The target was the bacterial UPF0235 protein CA12_25250.

Target sequence: MTAAPAATLTVKVVPGASRSAVVGWLGEALKVRVAAPPERGKANAAVLALLAEALGVPQQAVTLAAGPTSPRKTIRVEGLSNTEVRRRLGG

Starting nanobody sequence: QVQLQESGGGLVQAGGSLRLSCAASGTISFIYRMGWYRQAPGKERELVAGITNVGRTNYADSVKGRFTISRDNAKNTVYLQMNSLKPEDTAVYYCAVLTHVTADGSDPYDYWGQGTQVTVSS

All structures and changes in binding described here were computed from predicted interfaces, and none was measured.

## Mutant 1

The substitution F to Q at position 30 (CDR1, with each chain numbered sequentially) gave, by the model's reckoning, a far weaker binder than the starting template. Binder F30 had rested against target V22 and L89, whereas the mutant could not be placed reliably. A polar amide was probably a poor partner for these hydrophobic residues.

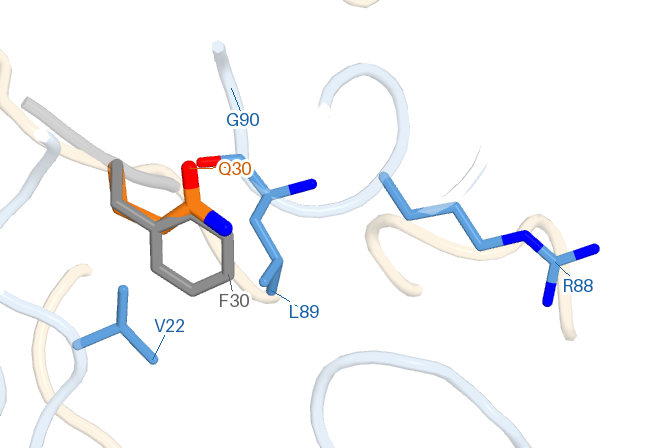
F (gray) to Q (orange) at position 30, overlaid on the template's pose, with target V22, R88, L89 and G90 in blue. Throughout, dashed lines are the polar contacts of just the one model drawn; the text counts only contacts that most of the models share.

## Mutant 2

With V to M at position 54 (CDR2), the binder was predicted to underperform the template. The valine had lain against target G56 and R88. No dependable pose emerged for the mutant, so a poor fit of the longer methionine remained conjecture.

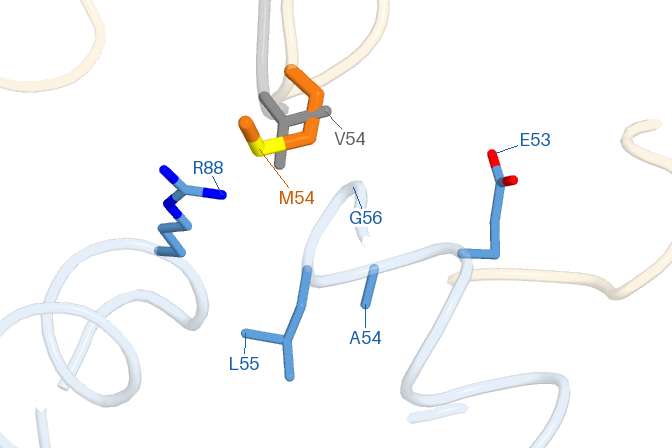
V to M at position 54, with target E53 to G56 and R88.

## Mutant 3

Together, N to K at position 53 (CDR2) and H to M at position 100 (CDR3) were a loss for modelled binding. Binder N53 had hydrogen-bonded to the backbone of target A54 and R88, while H100 had hydrogen-bonded to target R19 and contacted R19 and A21. The mutant's placement was uncertain, and the two effects could not be separated.

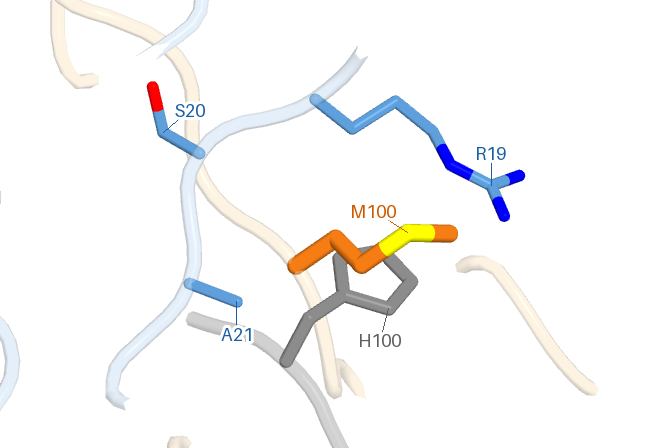
H to M at position 100, with target R19, S20 and A21.

## Mutant 4

With F to I at position 30 and V to N at position 54 introduced, predicted affinity fell sharply. The original residues had packed against target V22 and L89, and G56 and R88, respectively, and the mutant had no convincing pose. Losing the aromatic ring, adding a polar amide, or both may have been responsible.

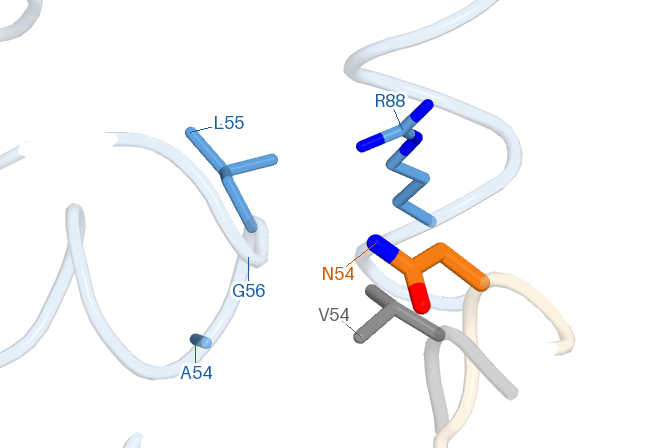
V to N at position 54, with target A54, L55, G56 and R88.

## Mutant 5

As a result of F to Y at position 30, computed affinity decreased. The new contacts could not be established, but tyrosine differs only by a hydroxyl, suggesting that the site at target V22 and L89 accommodated extra polarity or length poorly.

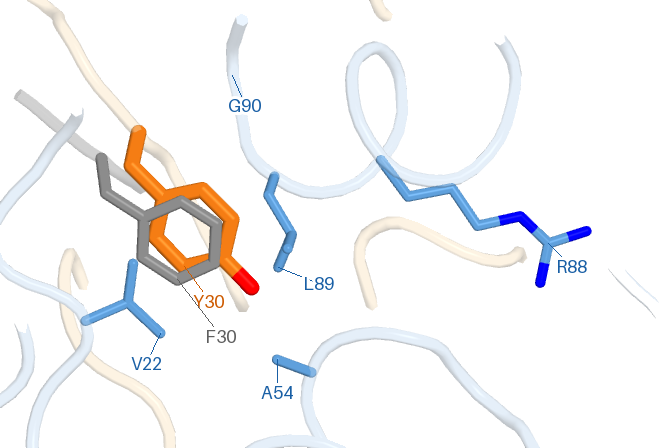
F to Y at position 30, with target V22, A54, R88, L89 and G90.

## Mutant 6

The model judged the mutant with N to I at position 53 a weaker binder than the template. Its pose was unresolved. An isoleucine side chain cannot reproduce the asparagine's hydrogen bonds to the backbone of target A54 and R88, a plausible cause of the decline.

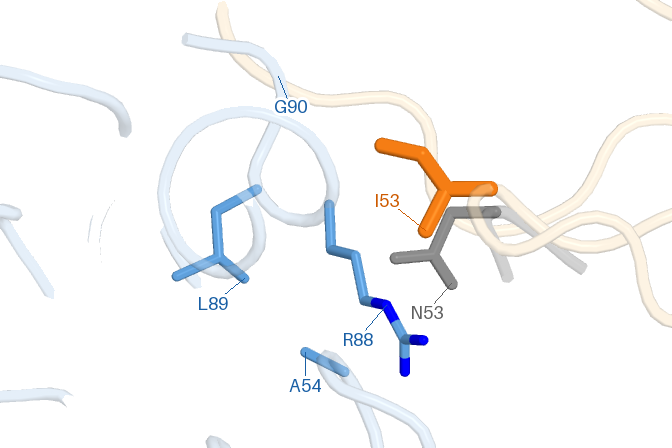
N to I at position 53, with target A54, R88, L89 and G90.

## Mutant 7

With D to Y at position 107 (CDR3), the binder outperformed the template in the predictions and replaced it. Neither residue made a persistent contact with the target, so the contacts did not explain the gain.

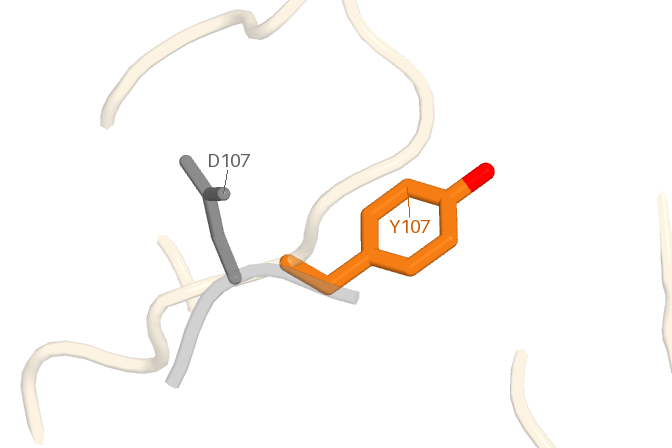
D to Y at position 107, with no target residue near enough to draw.

## Mutant 8

The substitution Y to L at position 32 (CDR1) was roughly neutral for predicted binding and was not retained. The tyrosine had packed against and hydrogen-bonded to target E53, whereas leucine met target L50, E53 and A54 in a shifted pose. Binder F30 reached target A54, binder R33 formed a salt bridge with target E53, and binder R56 hydrogen-bonded to the target G56 backbone. These gains apparently offset losses, which included the bond from binder S29 to target V23 and the packing of binder V101 against target L50 and E53.

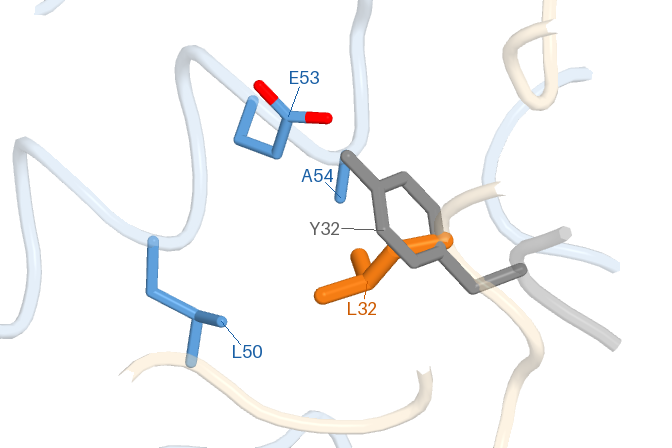
Y to L at position 32, with target L50, E53 and A54.

## Mutant 9

With S to Q at position 29 (CDR1) and A to L at position 103 (CDR3) introduced, modelled affinity rose, and both entered the template. Position 29 exchanged a hydrogen bond to the target V23 backbone for packing against G24. Where alanine had made no lasting contact, binder L103 reached the helical target residues A49, L50 and E53. The added nonpolar contact may have helped, although neither substitution was tested alone.

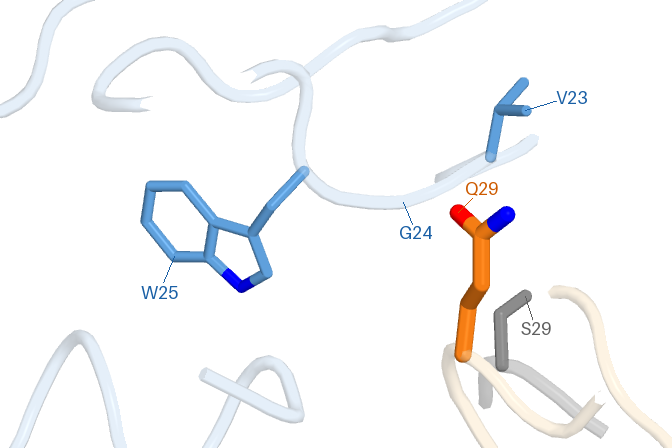
S to Q at position 29, with target V23, G24 and W25.

## Mutant 10

Following F to H at position 30, expected affinity decreased. Histidine kept the contact with target V22 but lost L89, suggesting that a smaller, more polar ring covered this hydrophobic patch less well.

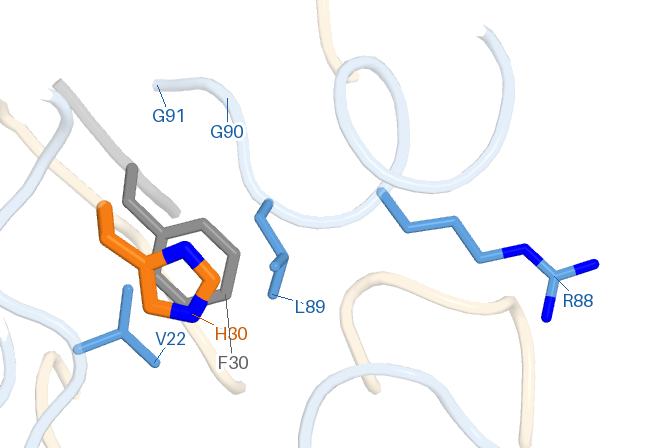
F to H at position 30, with target V22 and R88 to G91.

## Mutant 11

By the model's estimate, F to N at position 30 produced a much weaker binder than the template. Asparagine only grazed target V22 and L89, and binder H100 lost its contact with target A21. As with the earlier replacements, the site appeared to prefer the large, nonpolar phenyl ring.

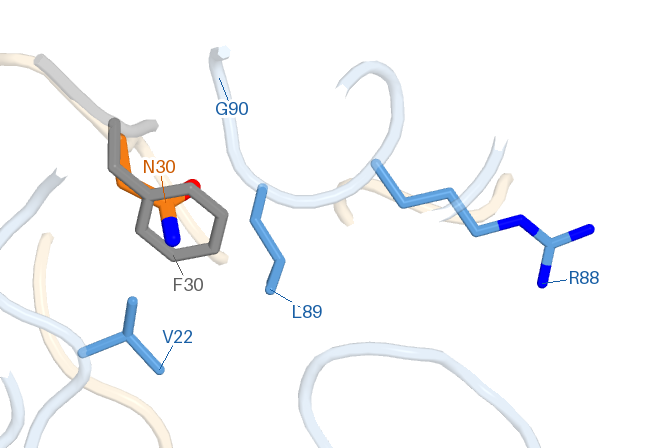
F to N at position 30, with target V22, R88, L89 and G90.

## Mutant 12

Carrying Q to S at position 29 and H to D at position 100, the binder was predicted to fall far short of the template. Binder Q29 had contacted target G24, and H100 had engaged target R19 and A21. Although aspartate could in principle pair with R19, no trustworthy pose was obtained, and neither substitution could be assigned the loss.

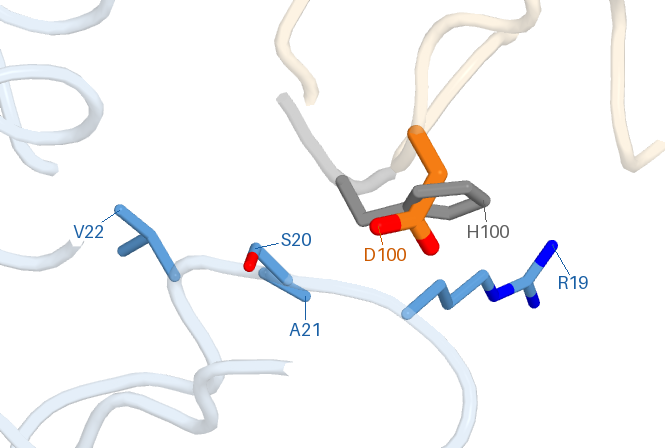
H to D at position 100, overlaid on the template's pose, with target R19 to V22.

## Mutant 13

The substitution Q to Y at position 29 made little difference to computed binding, and the template kept glutamine. Packing against target G24 gave way to glancing contacts with V23, L89 and G90, suggesting that the G24 contact was not essential.

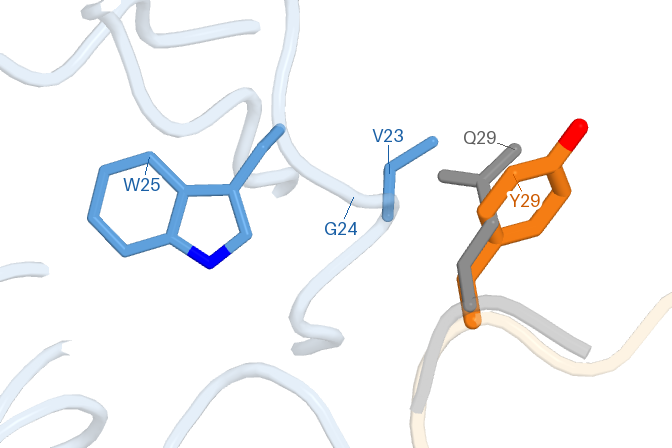
Q to Y at position 29, with target V23, G24 and W25.

## Mutant 14

Once V to I at position 101 (CDR3) was introduced, predicted affinity rose, and this mutant became the template. Isoleucine retained packing against target L50, E53 and A54, lost V22, and gained a backbone-to-backbone hydrogen bond with target S20. Binder H100 lost its contact with target A21. The larger side chain may have seated the loop in a way that allowed the new bond.

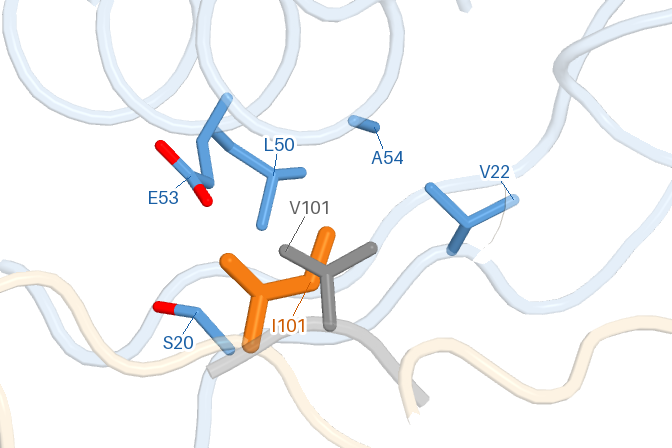
V to I at position 101, with target S20, V22, L50, E53 and A54.

## Mutant 15

As a result of T to I at position 99 (CDR3), modelled affinity increased, and the substitution was carried forward. Both residues merely brushed target A21, but binder P108 gained a backbone hydrogen bond to target R19. The benefit may therefore have been indirect, through the shape of the loop.

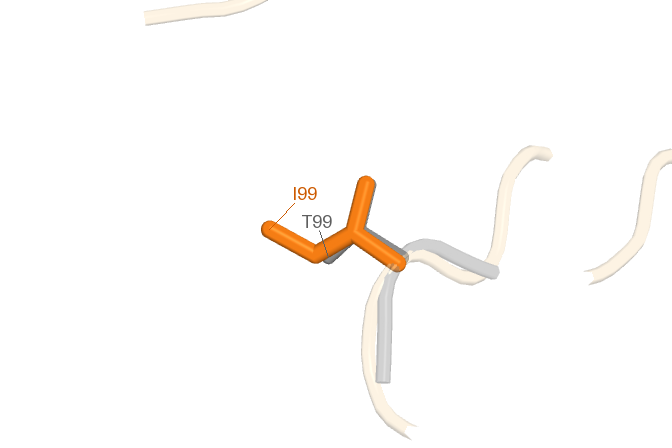
T to I at position 99, with no target residue near enough to draw.

## Mutant 16

In the updated template, Y to L at position 32 gave a weaker predicted binder and was not kept. The hydrogen bond to target E53 disappeared, and leucine lay against E53 and A54 in a shifted pose. Binder F30 and H100 gained packing against target A54 and A21, respectively, and binder R33 formed a salt bridge with target E53. However, binder I101 lost target A54, and L103 lost target A49 and E53. Mutant 8 had no L103 contacts to lose, which may explain why the same substitution was neutral there.

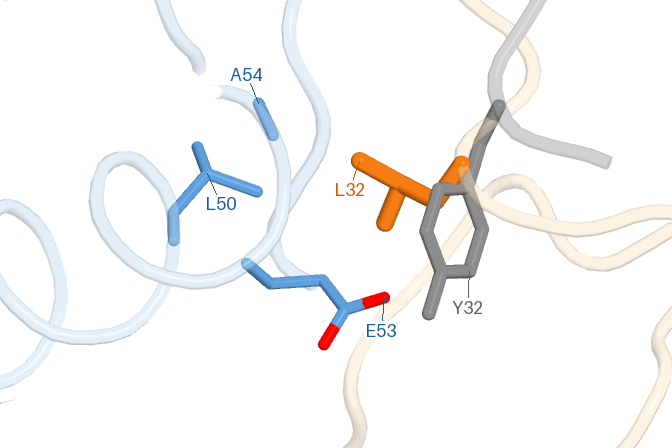
Y to L at position 32, with target L50, E53 and A54.

## Final design and target preferences

The best design was mutant 15, which had a confidently modelled interface and was predicted to bind far better than the starting nanobody. Its new residues were Q29, I99, I101, L103 and Y107.

Final sequence: QVQLQESGGGLVQAGGSLRLSCAASGTIQFIYRMGWYRQAPGKERELVAGITNVGRTNYADSVKGRFTISRDNAKNTVYLQMNSLKPEDTAVYYCAVLIHITLDGSYPYDYWGQGTQVTVSS

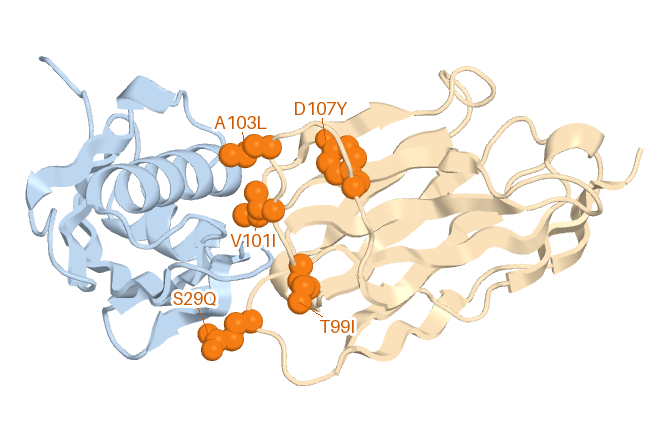
The final complex, with the target in pale blue, the binder in pale orange and side chains differing from the start as orange spheres.

The predictions favored nonpolar side chains at two sites: binder F30 against target V22 and L89, and binder I101 and L103 along the target helix bearing A49, L50, E53 and A54. Nearby, they favored a compact V54 against target L55, G56 and R88, the N53 amide bonded to the target backbone, and Y32 bonded to target E53. Target R19 was held by binder H100 through packing, P108 through a backbone hydrogen bond and D110 through a salt bridge. Binder I99 and Y107 were preferred despite little or no direct contact, and position 29 accepted glutamine or tyrosine.

The change most clearly disfavored was replacing binder F30, especially with a polar amide, although other aromatic rings also fell short. The predictions likewise argued against isoleucine at position 53, methionine at 54 and, with the final CDR3, leucine at 32. Both mutants that replaced H100 lost predicted affinity, but each carried a second substitution, so the need for histidine there remained less certain.